Biochemist: The target is a metal-binding protein: MSTEIHAHNVLNLLRERPMSKPELEQAVSEAFGEQARFRTCKCNGFNLDSLLEFFIEREKVIVKDGIWSVNAERVCSH

The starting antibody Fv, with heavy (HC) and light (LC) chains each numbered sequentially, is: VH: QITLKESGPTLVKPTQTLTLTCTVSGFDLEIKALNWIRQPPGKALEWLGVIFRSDHRRYNAAFMSRLTITKDNSKNQVVLTMNNMDPVDTATYYCARESRNDDGLDLEYWGQGTLVTVSS VL: DIQMTQSPSSLSASVGDRVTITCKASQDINILLAWYQQKPGKAPKLLIYDSSDRETGVPDRFSGSGYGTDFTFTISSLQPEDIATYFCQQVLFRPNTFGQGTKLEIK

The two are predicted to dock like this:
Amino acid sequence: MSTEIHAHNVLNLLRERPMSKPELEQAVSEAFGEQARFRTCKCNGFNLDSLLEFFIEREKVIVKDGIWSVNAERVCSH
Amino acid sequence: QITLKESGPTLVKPTQTLTLTCTVSGFDLEIKALNWIRQPPGKALEWLGVIFRSDHRRYNAAFMSRLTITKDNSKNQVVLTMNNMDPVDTATYYCARESRNDDGLDLEYWGQGTLVTVSS
Amino acid sequence: DIQMTQSPSSLSASVGDRVTITCKASQDINILLAWYQQKPGKAPKLLIYDSSDRETGVPDRFSGSGYGTDFTFTISSLQPEDIATYFCQQVLFRPNTFGQGTKLEIK
């Protein structure tokens, strides 16, 4: 629970630079470890693949020509 | 107040194309995705497809060869087009909006539905 | 596609009874499961989201629980106005598939 990585950390990597899925997998592995599990506010226990699909389904990311990026059309609340 | 209303023909002949319009009010189609769902009489609900706020579309694979969803933000309308209708496509057709929560895909608001009968 | 198996398909109960309906997902959907009530001739109404959270205005006799693949919906004390068909829906991945429904009747 406290050892799970909040999903925003993966979005932050994509915010720094868009990348291919293999590049993202490598960046996540380097930052958080190969066995990392991820959480959102309500959900626990995602692996990276299921987290990325969760992002696509909720329009948090865009995949264009194999390049993943944060969806700039989302309104950011800060 | 958020409302959705389906409109279009209630009787279609086999092989014809169905066109249904969902007219929305109380929210902006540029902010929320809109879904189409159908329910054959006495049967389960079937998810047909979604048009995202970004105009990207996703369709149920079972229908994708004959299904098109488009929208016109200035008219507050989403249009379902389904080609080559068959009597098994007789159903009540609903449009529905996803929840206000960023992560929620549950369907909080539904139109009243429109029964489309496909028969010769 | 994720298949949702709902049981029972129909149920007859008396006012005041505790009613339990279950849904089983063909794969892990975490808590991403919704329950709907549908009365004859009407659109479905969202009752429960995220497995256990009640939608605004939904009486507390309606509850849900579950995680992963096995989910339960309960009406703690059946009321006459609860006669309807109830559906679950997985909301993890599109197509967001529905259970086949449970038709609830008064004995």

Structural biologist: All the structures and binding changes here are computational predictions, not experimental observations.

Biochemist: How do you rate HC N101->D with HC D102->E for affinity: positive, negative or null?

Structural biologist: Null, the prediction says, so the start remains our baseline. In CDR-H3, the previously unengaged position 101 gains a salt bridge to target K42, but LC D53 loses its own. HC 102 trades its salt bridge to target R74 for packing and a backbone hydrogen bond. Gains and losses may cancel.

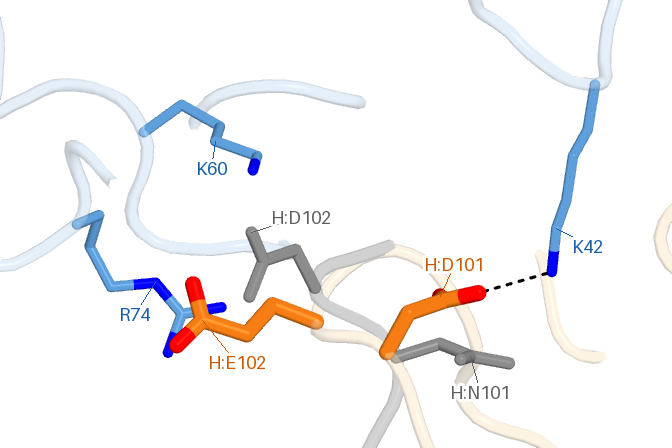
HC N101->D and D102->E, with old side chains gray, new ones orange, and target K42, K60 and R74 blue. The close-ups each come from a single predicted structure, whose polar contacts are dashed; the text goes by what most predictions agree on, which may be fewer bonds.

Biochemist: Does the design with LC V91->A and F93->K bind more tightly than the baseline?

Structural biologist: Yes, it is predicted to, and both CDR-L3 replacements carry forward. LC F93 rests against target E53, whereas lysine pairs with that acid's charge and lies against target E57. LC 91 keeps its backbone hydrogen bond to target R58. Either the charge pairing or the smaller alanine could be responsible.

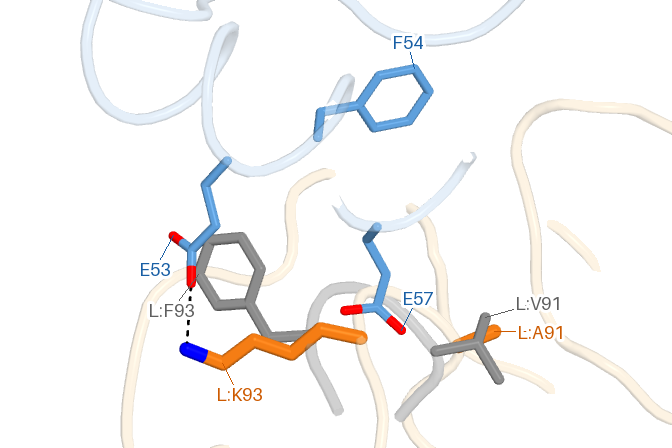
LC V91->A and F93->K beside target E53, F54 and E57.

Biochemist: Is HC R58->K with LC D53->N an upgrade or a downgrade?

Structural biologist: A predicted downgrade. In CDR-H2, lysine preserves arginine's salt bridge to target E57. In CDR-L2, however, neutral asparagine gives up the bridge to target K42, and LC Y67 loses its hydrogen bond to the target N44 backbone. Those losses plausibly account for it.

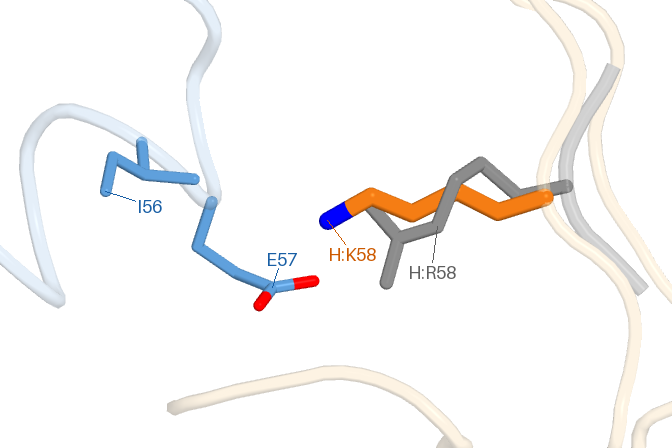
HC R58->K near target I56 and E57.

Biochemist: Up, down or flat: binding after LC A91->T and K93->F?

Structural biologist: Flat, as modelled, so the baseline stands. Threonine keeps the backbone bond to target R58, and phenylalanine contacts target E53 and E57 without lysine's salt bridge. That suggests the bridge is dispensable, and that removing valine may have mattered earlier.

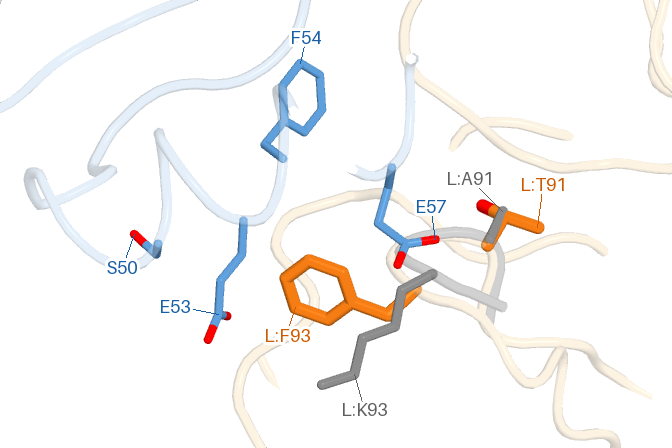
LC A91->T and K93->F with target S50, E53, F54 and E57.

Biochemist: Should HC F52->K and L105->W go into affinity maturation?

Structural biologist: Optional; predicted binding is about the same, and neither is kept. Lysine in CDR-H2 adds a salt bridge to the existing contact with target E59, while tryptophan in CDR-H3 leans on target R58 as leucine does. LC R94 loses a salt bridge and a hydrogen bond to target E57, perhaps offsetting the gain.

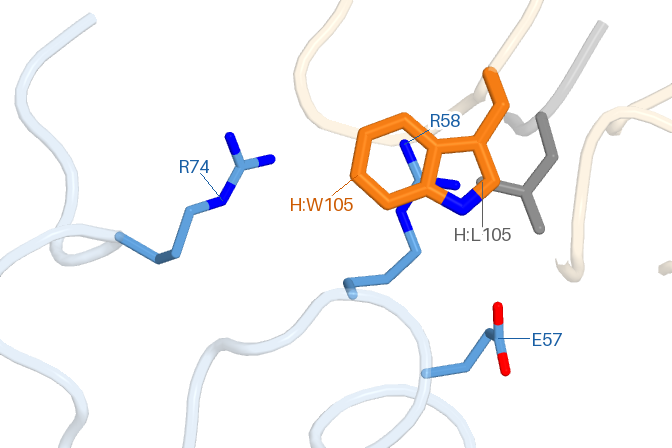
HC L105->W alongside target E57, R58 and R74.

Biochemist: Positive, negative or null for affinity: HC A33->R with D103->E?

Structural biologist: Positive, by prediction, and this becomes the baseline. Alanine in CDR-H1 makes no lasting contact, but arginine reaches target R58, hydrogen-bonds to its backbone and pairs with target E59. In CDR-H3, glutamate retains hydrogen bonds to target T40 and R58. It now rests against target K42 instead of bonding to its backbone, and leaves target F54. Longer reach may help at either position.

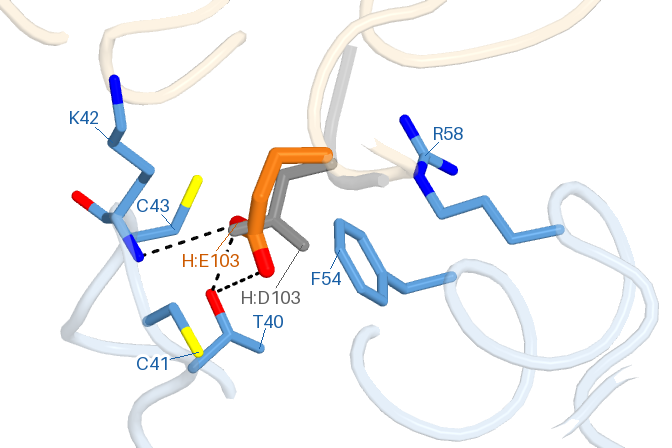
HC D103->E among target T40, C41, K42, C43, F54 and R58.

Biochemist: With HC R53->K and LC L32->Y, is binding tighter than the baseline's?

Structural biologist: No; it is predicted to be far weaker. Lysine avoids arginine's closeness to the like-charged target R74 and engages target E59. Tyrosine in CDR-L1 keeps the contact with target C43 and adds F54. Both look harmless locally, but salt bridges vanish from HC D102 to target K60 and from LC K93 to target E53. The bulky ring might shift the fit, though the contacts hardly explain so large a drop.

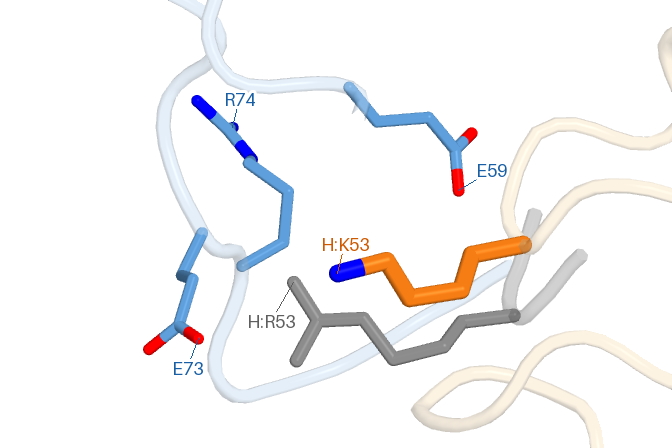
HC R53->K near target E59, E73 and R74.

Biochemist: Upgrade or downgrade: HC R33->G with E103->D?

Structural biologist: A downgrade in computed binding. Glycine forfeits all of arginine's contacts with target R58 and E59, and may loosen the loop. Aspartate still engages target T40, K42 and R58 and adds F54, so the visible loss is at HC 33, although either replacement could contribute.

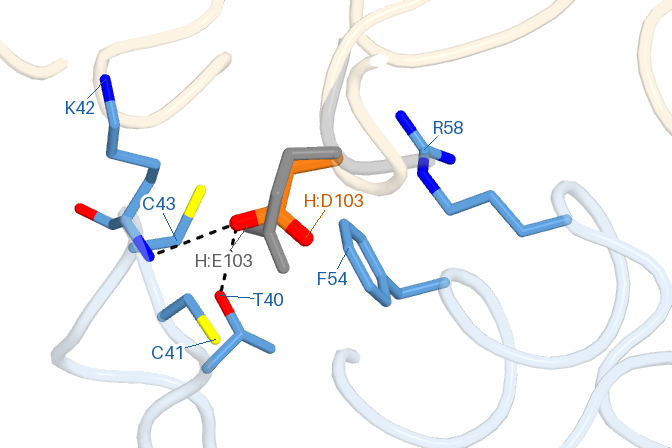
HC E103->D with target T40, C41, K42, C43, F54 and R58.

Biochemist: Does binding go up, down or stay flat after LC K93->F and R94->L?

Structural biologist: Up, in the model, and both join the baseline. Phenylalanine exchanges the salt bridge to target E53 for packing across the helical residues S50, E53 and F54. Leucine drops the bridge to target E57 but still lies against it, with a backbone hydrogen bond. This helix seems to reward nonpolar coverage despite its acids. Elsewhere, HC N101 gains a hydrogen bond to target K42, while HC R33 and LC D53 lose salt bridges.

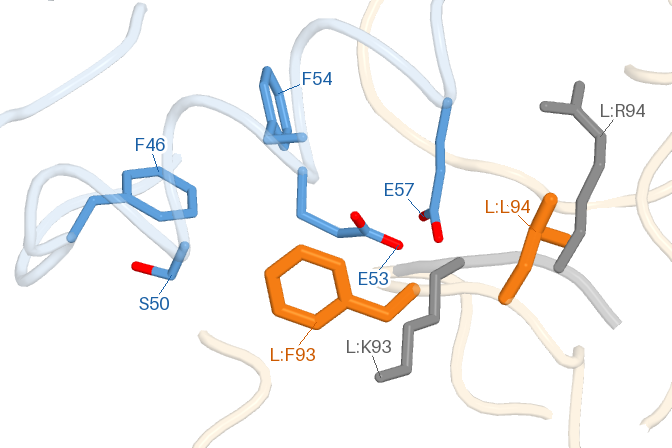
LC K93->F and R94->L beside target F46, S50, E53, F54 and E57.

Biochemist: Do HC S54->N and N101->D belong in the maturation round?

Structural biologist: Optional; expected binding hardly moves, and the baseline stays. Either residue at HC 54 only grazes target E59. HC 101 swaps its hydrogen bond to target K42 for a salt bridge to target R74, while HC D102 picks up K42. The loop appears simply to redistribute its partners.

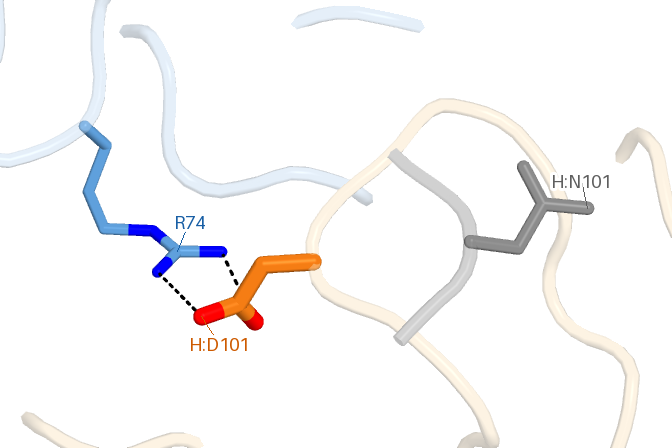
HC N101->D near target R74, with the old binder superimposed on the new pose.

Biochemist: How would you rate HC R53->Q with S54->D for affinity?

Structural biologist: Most likely null, going by the prediction, so neither is adopted. Glutamine keeps the contacts with target E59 but sheds both the attraction to target E73 and the repulsion from R74, which may balance. HC 54 stays peripheral, brushing target I62 instead of E59.

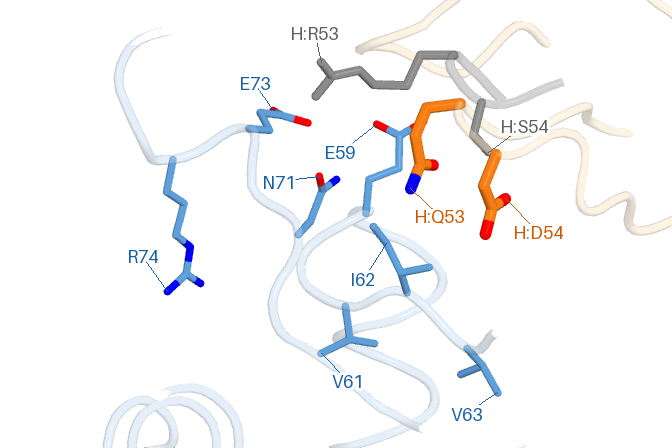
HC R53->Q and S54->D with target residues including E59, I62, E73 and R74.

Biochemist: Does the design with LC A91->Y and L94->R hold the target more tightly?

Structural biologist: No; modelled binding is much weaker, even though arginine restores the salt bridge to target E57. Tyrosine keeps the backbone bond to target R58, but HC R33 and N101 lose their hydrogen bonds to the target. Since earlier baselines accommodate LC R94, I suspect crowding by tyrosine, possibly compounded by losing leucine.

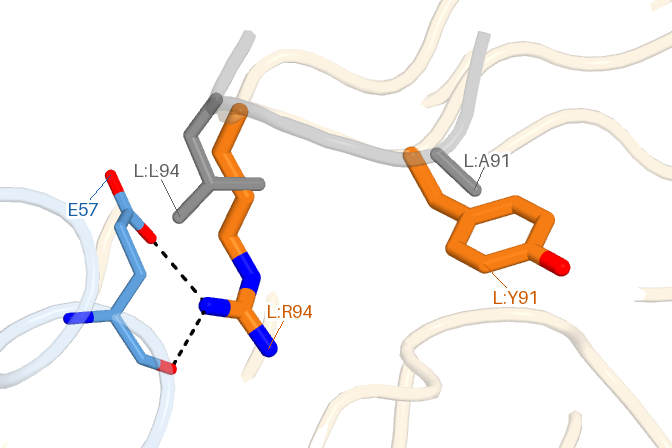
LC A91->Y and L94->R with target E57.

Biochemist: Is HC R33->S with E103->D an upgrade or a downgrade?

Structural biologist: A downgrade is expected. Serine loses the hydrogen bond to the target E57 backbone and only skims E59. Aspartate keeps most of glutamate's contacts but misses the target C41 backbone. Both side chains may be too short.

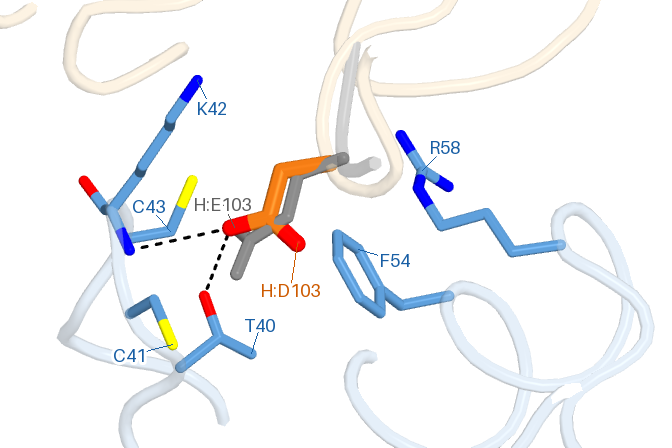
HC E103->D beside target T40, C41, K42, C43, F54 and R58.

Biochemist: Up, down or flat after HC D28->S and E103->D?

Structural biologist: Down, as computed. Neither residue at HC 28, in CDR-H1, steadily contacts the target. Aspartate at HC 103 retains target F54 and R58 but lets go of the T40, C41 and K42 loop. That points to glutamate's extra methylene, though an indirect effect of HC 28 remains possible.

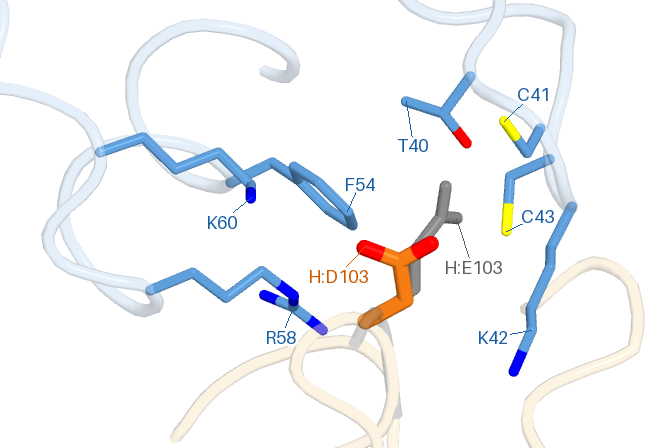
HC E103->D among target T40, C41, K42, C43, F54, R58 and K60.

Biochemist: Should HC N101->D and LC L94->Y go into affinity maturation?

Structural biologist: No; together they are predicted to undermine binding. Aspartate turns the hydrogen bond to target K42 into a salt bridge, and tyrosine contacts target E57 as leucine does, but LC A91 loses its backbone bond to target R58. The other designs with HC D101 come out level, so the larger ring is the likelier cause.

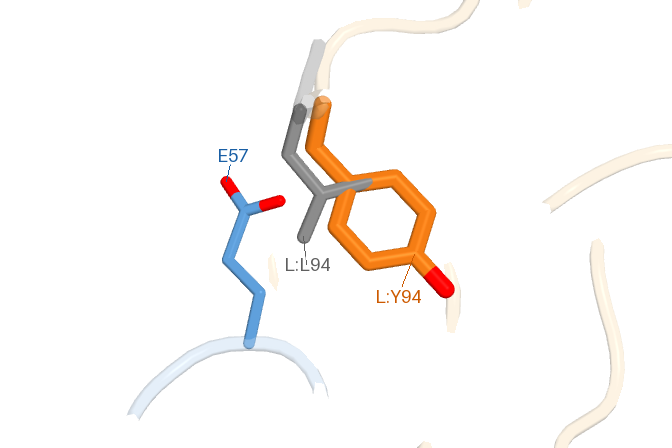
LC L94->Y next to target E57.

Biochemist: Which design ranks highest overall?

Structural biologist: The one carrying HC A33->R and D103->E with LC V91->A and R94->L, and with LC 93 back at phenylalanine. Its interface is confidently modelled, and it is predicted to bind far better than the start: VH: QITLKESGPTLVKPTQTLTLTCTVSGFDLEIKRLNWIRQPPGKALEWLGVIFRSDHRRYNAAFMSRLTITKDNSKNQVVLTMNNMDPVDTATYYCARESRNDEGLDLEYWGQGTLVTVSS VL: DIQMTQSPSSLSASVGDRVTITCKASQDINILLAWYQQKPGKAPKLLIYDSSDRETGVPDRFSGSGYGTDFTFTISSLQPEDIATYFCQQALFLPNTFGQGTKLEIK

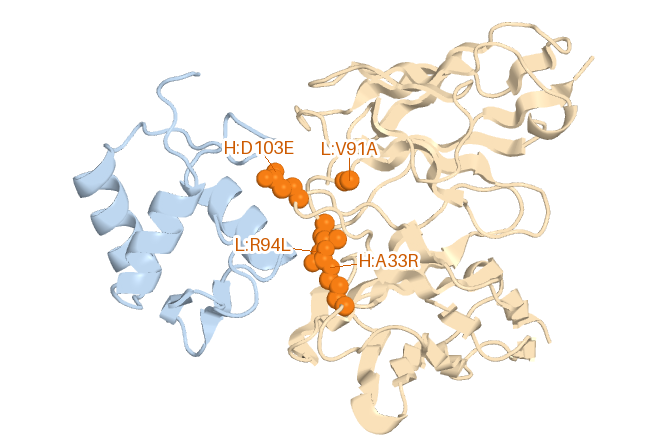
The whole final complex, with the target pale blue, the binder pale orange and side chains that differ from the start as orange spheres.

Biochemist: What does this target want from a binder?

Structural biologist: The replacements come in pairs, so individual preferences are inferred. The predictions favor glutamate at HC 103, long enough to hydrogen-bond along the target's T40 to K42 loop, and a far-reaching donor such as arginine at HC 33. In CDR-L3, they favor a small residue at LC 91, with phenylalanine at LC 93 and leucine at LC 94 covering the target helix from S50 to E57.

Around these, the backbones of HC 103, LC 91 and LC 92 hold target R58, while HC R58 pairs with target E53 and E57, and LC D50 with target K42. HC 54 and 101 appear tolerant of the small polar residues tried.

The predictions discourage shortening HC 33 or 103, and every design with tyrosine at LC 32, 91 or 94 fares worse. An extra salt bridge is no guarantee of better predicted binding; reach and fit seem to matter more.